The starting design was an antibody Fv directed at a pentapeptide repeat-containing protein from Petrachloros mirabilis, or possibly one domain of it.

Target sequence: MPDASIFPFALPQRQPGPLATSPLQRLRESNQCPGCNLQGANLRDASLTRADLRNADLRNADLRNADLRDANLAGATLTGAQLSGTIMPDGLVHP

Starting Fv: VH: EVQLLESGGGLVQPGGSLRLSCAASGFSSYNLAESWVRQAPGKGLEWVSAIDESGDSTYYADSVKGRFTISRDNSKNTLYLQMNSLRAEDTAVYYCAKGGTSSGALPFWGQGTLVTVSS VL: DIVMTQSPDSLAVSLGERATINCKSSQSLLNSGSGLNYLAWYQQKPGQPPKLLIYWVSERLSGVPDRFSGSGSGTDFTLTISSLQAEDVAVYYCQQSLQQPSTFGQGTKVEIK

Structure prediction before any mutation:
């Protein structure tokens, strides 16, 4: 990973108080969550145009009617995700 | 606003080489699978090669394996097709296309560049 | 490779009448995991690149007129133009994207009778 190792995992975590900026909260606030664990996340209707989701784990996430146009999903995992009505990165709508 | 533009076509003798380029503009990030599709004069569409959205996997039609190489340069937002050992049957308009991340369908196409392989 | 066969090769239809193009694949295009058939349709006019019309059998790309519809499953698929317009004169291609290499049908030329 590269660096999965230095990253034992992970880059130096924001320790303290950051109370845990959850992956979902980071995504909502910054449109960026590369490498994030978003399993089962509720992203229904989310506006994610141009989001950075490289290598994100989106297994079983609810993405129904989300807008992913121009989002970067390289390496992301979507097994079991709900995609009905989702606008995919290439602009095509998933049934 | 989204635009794909092929270049590098031309006349070449059998056994020769050409490199095609496809410059992309209007895309906010390099996030889609990319393909080359060709069309011989008066004939139908033939898929030639693709590279996945991560750039890690490349694919080729049997008719071009070992002779053609797809690659891309993210810093220039440009897709390439290196064509070696060209044959008369490689004569075609070559299109670049983007899409295929989930459905495999291709919503974005360039205008094409003509490659003619003739003695 | 999955062979895609269209019929007819050429079709002449009066303005306002229905045009029907068939596409048959040599193998099922159904992915059992997704439950979807990986079949798309393209329109190509002279001197232009192909233009995507329909994907996943029946999903119409934004901006494609309602008169275009797709149907079918497994190995047999149909593109229907419910009321042919002059601007629909073109060659139409089906494409499978279930497995590598992706392959296209040989094309169907649609003309005004």

Binder residues are marked HC (heavy chain) or LC (light chain) and numbered sequentially along each chain, not by an antibody scheme. Every structure and outcome described here was computed rather than measured.

The Fv sat mainly against the target's C-terminal stretch. CDR-H3 lay over target M88, D90 and L92, and the light chain covered target L92 through P95. CDR-H1 reached target R50, A71, N72, P89 and D90, while CDR-H2 met target A74. Each mutant was made from, and compared with, the best design so far, called the parent.

## HC A105→L

HC A105, in CDR-H3, only grazed target D90 and L92. With leucine in its place, the mutant came out far behind in the prediction. The model could not place it on the target with confidence. Leucine's branched side chain may have fitted poorly, though no contacts were available to show this.

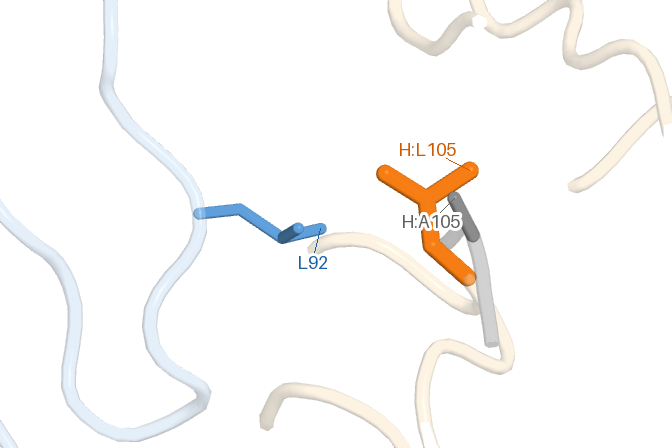
HC A105→L near target L92, with the old side chain gray, the new one orange and the target blue. Throughout, dashed lines are the polar contacts of just the one model drawn; only those that persist from model to model count as bonds in the text.

## HC S103→M

In the same loop, HC S103 made marginal contact with target L92. Methionine was predicted to be highly damaging, and no reliable complex emerged. A greasy side chain might seem suited to a neighboring leucine, but the loop perhaps depended on serine's small size or its hydroxyl.

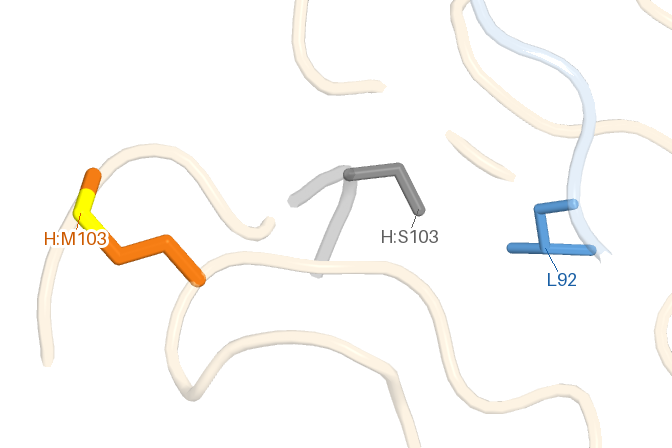
HC S103→M overlaid on the parent's pose, with target L92.

## LC Y55→A and E59→Y

The framework residue LC Y55 packed against target L92 and V93 and hydrogen-bonded to the V93 backbone, while LC E59, in CDR-L2, rested on target P95. The double mutant was far less likely to bind, by the model, and its placement was uncertain. Alanine could supply neither the ring nor the side-chain hydrogen bond, a plausible cause, although the two changes were not separated.

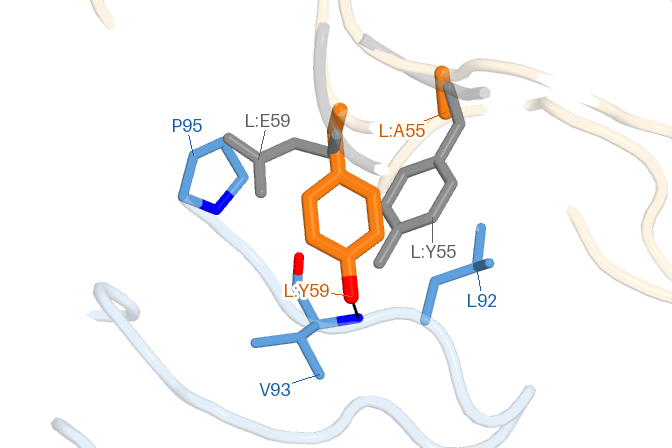
LC Y55→A and E59→Y with target L92, V93 and P95.

## HC P107→Y and F108→R

Both CDR-H3 residues leaned on target D90, and HC P107 also met target L92. Predicted affinity was much lower after the two changes, with no dependable binding geometry. Arginine might have complemented the aspartate, but losing a rigid proline and an aromatic ring together could have unsettled the base of the loop.

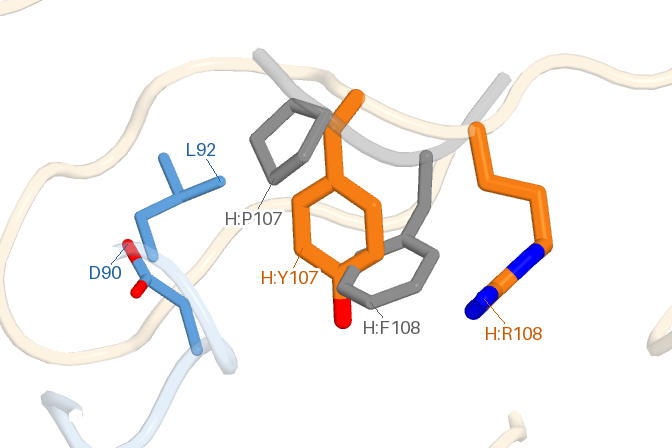
HC P107→Y and F108→R with target D90 and L92.

## LC Y55→W

This change alone replaced the tyrosine that lay against target L92 and V93 and bonded to the V93 backbone. Tryptophan was predicted to be strongly deleterious. The model found no convincing pose, suggesting that a larger ring with a differently placed donor could not reproduce tyrosine's fit.

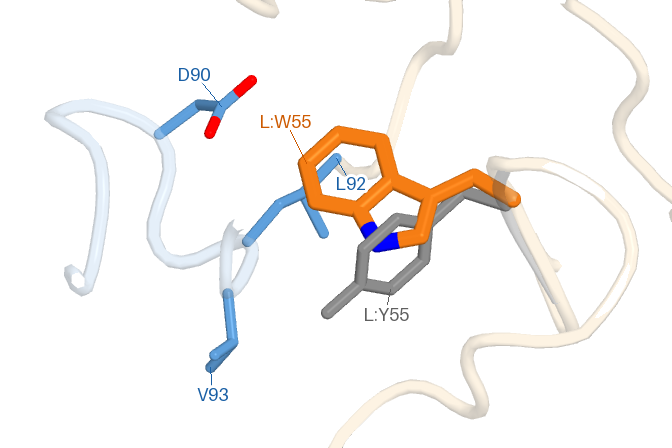
LC Y55→W overlaid on the parent's pose, with target D90, L92 and V93.

## HC S103→R

The serine that brushed target L92 was now exchanged for arginine. This mutant fell far behind the parent in the prediction and could not be positioned reliably. Since a charged and a nonpolar long side chain had fared alike, limited room or a need for serine itself seemed the likeliest explanation.

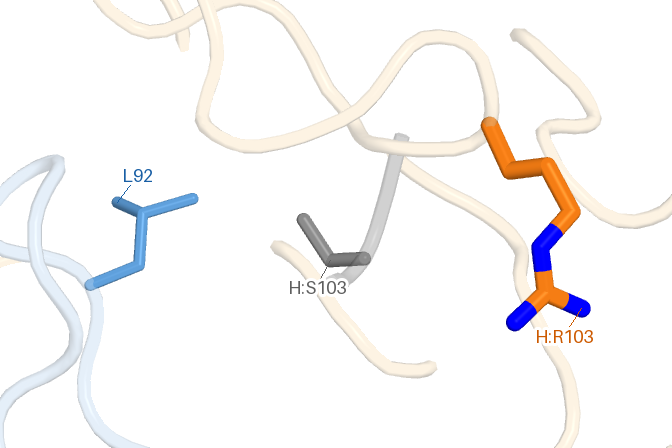
HC S103→R overlaid on the parent's pose, with target L92.

## LC Y55→F

Phenylalanine kept the ring that packed on target L92 and V93 and removed only the hydroxyl. By the model, binding became much less likely, and no trustworthy pose remained. The hydroxyl was presumably the group that bonded to the target's V93 backbone, so this small deletion pointed to that bond as an anchor.

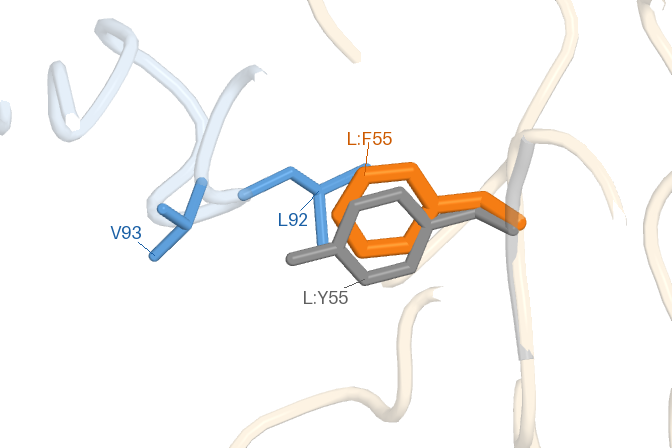
LC Y55→F overlaid on the parent's pose, with target L92 and V93.

## HC S28→T and S29→N

In CDR-H1, HC S28 packed against target R50, and HC S29 skimmed target D70 and N72. The pair of changes was predicted to be neutral, and the parent was retained. HC T28 touched target R50 and D70, while HC N29 packed on target D70 and N72 and hydrogen-bonded to the A71 backbone. These added contacts brought no net gain, perhaps because polar groups here merely traded water for protein partners.

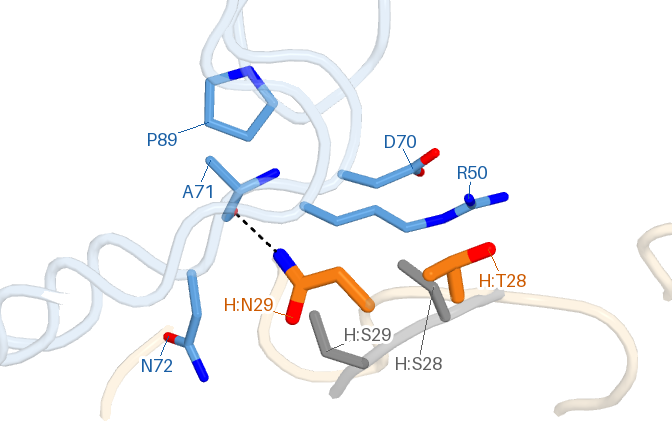
HC S28→T and S29→N with target R50, D70, A71, N72 and P89.

## HC Y30→G

Despite its size, HC Y30 in CDR-H1 scarcely reached target N72. Glycine was predicted to be advantageous, and this mutant became the parent. The backbone of HC G30 hydrogen-bonded to target N72. HC S28 and N31 both gained hydrogen bonds to target D70, and HC S28 left target R50. Shedding the bulky ring probably let the loop settle against this polar patch.

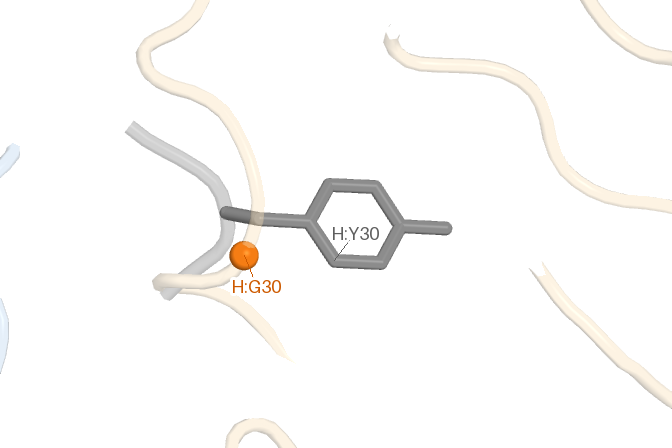
HC Y30→G, with no target residue close enough to be drawn.

## HC G100→R and A105→F

In CDR-H3, HC G100 bonded through its backbone to target D90, and HC A105 lay at the fringe of target D90 and L92. Predicted affinity was higher with these changes, and both were carried forward. HC R100 kept the backbone bond and packed along target M88, P89 and D90, while HC F105 settled on target L92. LC W56 lost its packing on target H94, as did LC E59 on target P95.

Arginine plausibly offered a long packing surface and a positive charge near the aspartate. A flat ring may have suited HC position 105 where branched leucine had not, or the accompanying arginine may have altered the fit. Neither change could be credited alone.

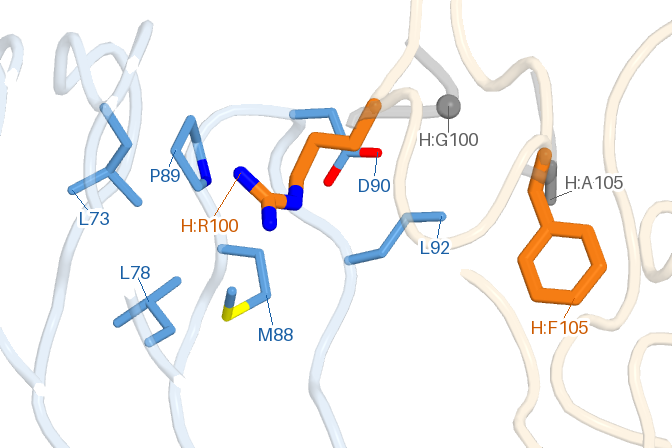
HC G100→R and A105→F with target L73, L78, M88, P89, D90 and L92.

## HC G99→E

HC G99, in CDR-H3, was barely in contact with target D90. The prediction marked glutamate as severely damaging and gave no credible complex. A negative charge beside the target's aspartate could have been repulsive, and any side chain might have crowded this part of the loop.

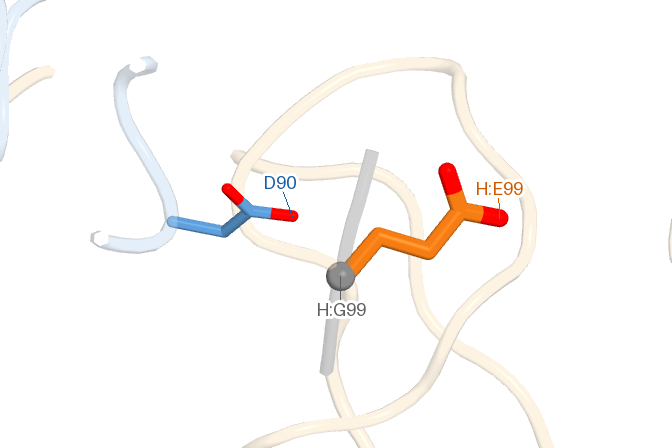
HC G99→E overlaid on the parent's pose, with target D90.

## LC E59→R

By now LC E59 only brushed target P95. The arginine mutant came out ahead in the prediction and took over as parent. LC R59 packed against target V93 and P95, although HC R100 lost its backbone bond to target D90. The longer side chain probably reached the target more easily, and its positive charge may have suited the nearby carboxyl end of the modelled target chain.

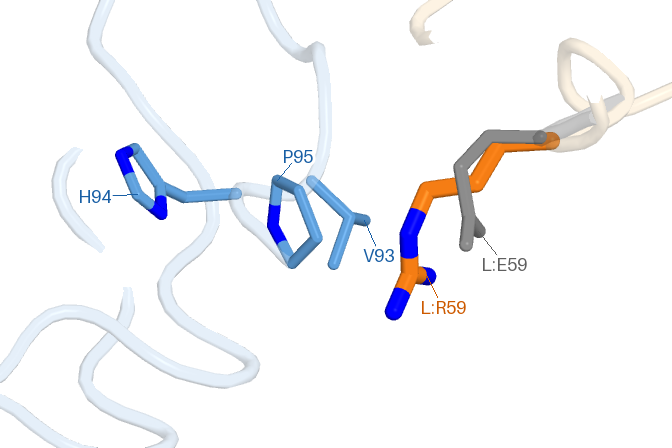
LC E59→R with target V93, H94 and P95.

## HC S54→D and F105→H

HC S54, in CDR-H2, lightly touched target A74, and HC F105 packed on target L92. Together, the changes were predicted to be very deleterious, leaving the pose unresolved. Both put more polar groups beside nonpolar target side chains, so either could have been responsible.

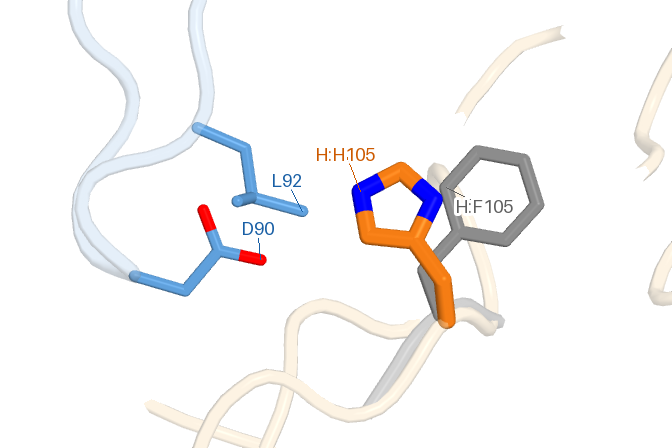
HC F105→H overlaid on the parent's pose, with target D90 and L92.

## HC G30→N

In the current parent, HC G30 had only slight contact with target N72 and A74. Asparagine was predicted to be tolerated, with no clear gain, so glycine stayed. HC N30 merely grazed target N72. The earlier benefit therefore seemed to come from removing tyrosine more than from any special property of glycine.

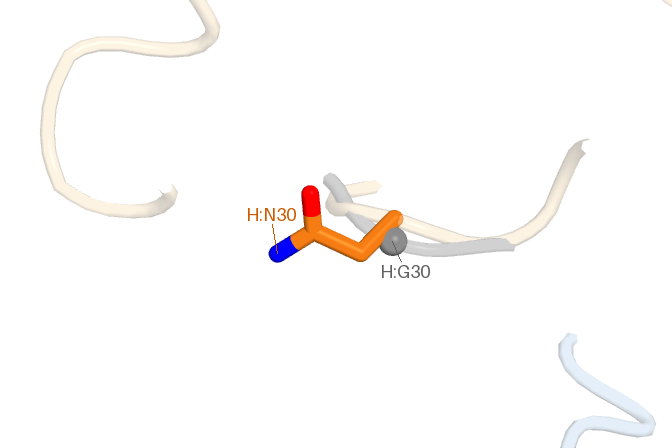
HC G30→N, with no target residue near enough to be shown.

## HC S54→T and LC L61→R

HC S54 sat at the margin of target A74, and LC L61, in CDR-L2, hardly touched target L92. This mutant was more likely to bind, by the model, and both changes were kept. HC T54 packed on target A74, plausibly through its added methyl group, whereas LC R61 remained peripheral to target L92. The contacts did not reveal what the arginine contributed, and neither change was tested alone.

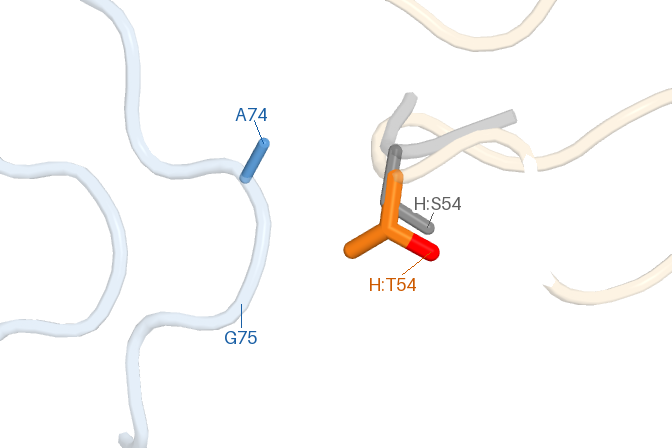
HC S54→T with target A74 and G75.

## HC L32→T and F108→M

HC L32, in CDR-H1, packed on target P89 and D90, and HC F108 also lay against target D90. Predicted affinity dropped steeply. HC M108 still met target D90, but HC T32 had no stable contact with the target. HC R100 regained its backbone bond to target D90, yet HC S28 lost its bond to the target's D70 backbone, and HC E53 and T54 both left target A74. One or both changes apparently shifted the heavy chain's seating.

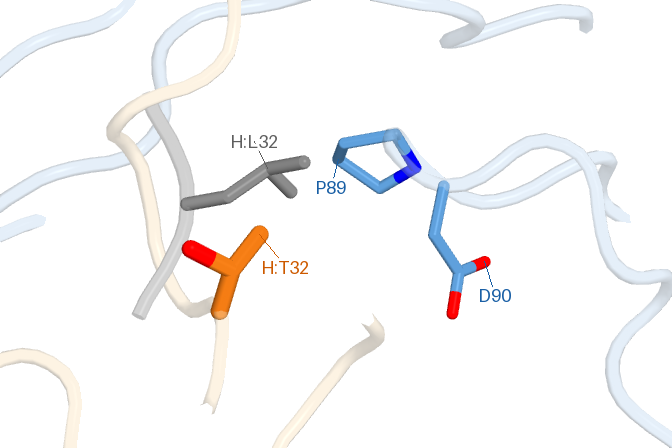
HC L32→T with target P89 and D90.

## LC Y55→L

Leucine replaced the tyrosine that still packed on target L92 and V93 and bonded to the V93 backbone. In the prediction, the mutant trailed the parent by a wide margin and had no well-defined pose. As with the other replacements here, nonpolar bulk seemed unable to stand in for a ring carrying a well-placed hydroxyl.

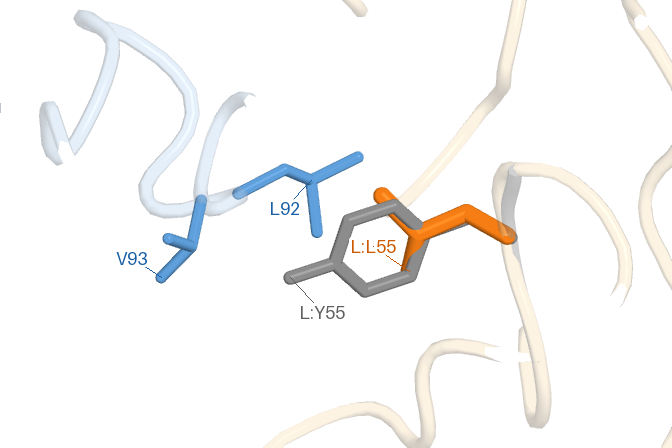
LC Y55→L overlaid on the parent's pose, with target L92 and V93.

## The resulting design

The best design carried HC Y30→G, S54→T, G100→R and A105→F, with LC E59→R and L61→R. It came out far ahead of the start in the prediction, with a confidently modelled interface.

Final Fv: VH: EVQLLESGGGLVQPGGSLRLSCAASGFSSGNLAESWVRQAPGKGLEWVSAIDETGDSTYYADSVKGRFTISRDNSKNTLYLQMNSLRAEDTAVYYCAKGRTSSGFLPFWGQGTLVTVSS VL: DIVMTQSPDSLAVSLGERATINCKSSQSLLNSGSGLNYLAWYQQKPGQPPKLLIYWVSRRRSGVPDRFSGSGSGTDFTLTISSLQAEDVAVYYCQQSLQQPSTFGQGTKVEIK

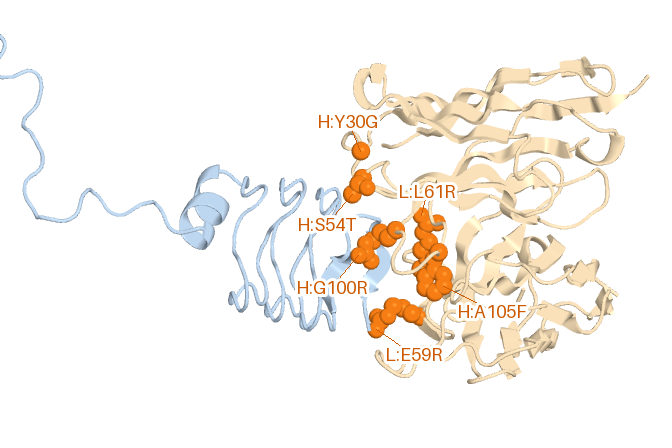
The whole final complex, with the target pale blue, the binder pale orange and the side chains that differ from the start as orange spheres.

## What the target wanted

The predictions favored a grip centered on target P89, D90, L92 and V93. The clearest requirement was tyrosine at LC 55, packing on target L92 and bonding to the V93 backbone. Nonpolar side chains at HC F105, HC P107 and LC L52 also surrounded target L92, while HC L32, R100 and F108 enclosed target P89 and D90. The support for most of these came from contacts or paired changes, so their individual shares remained uncertain.

At the edges, the model preferred arginine at LC 59 beside target V93, with LC L36 and W56 covering target P95. It also favored a compact residue at HC 30, leaving HC S28, S29 and N31 to hydrogen-bond along target D70 to N72. Threonine at HC 54 appeared to suit target A74.

The predictions argued against replacing LC Y55, lengthening HC S103, putting an acid at HC 99 near target D90, or using leucine alone at HC 105. They also disfavored the paired changes that disturbed HC L32, F105, P107 or F108. Extra polar contacts in CDR-H1 did not by themselves raise predicted affinity.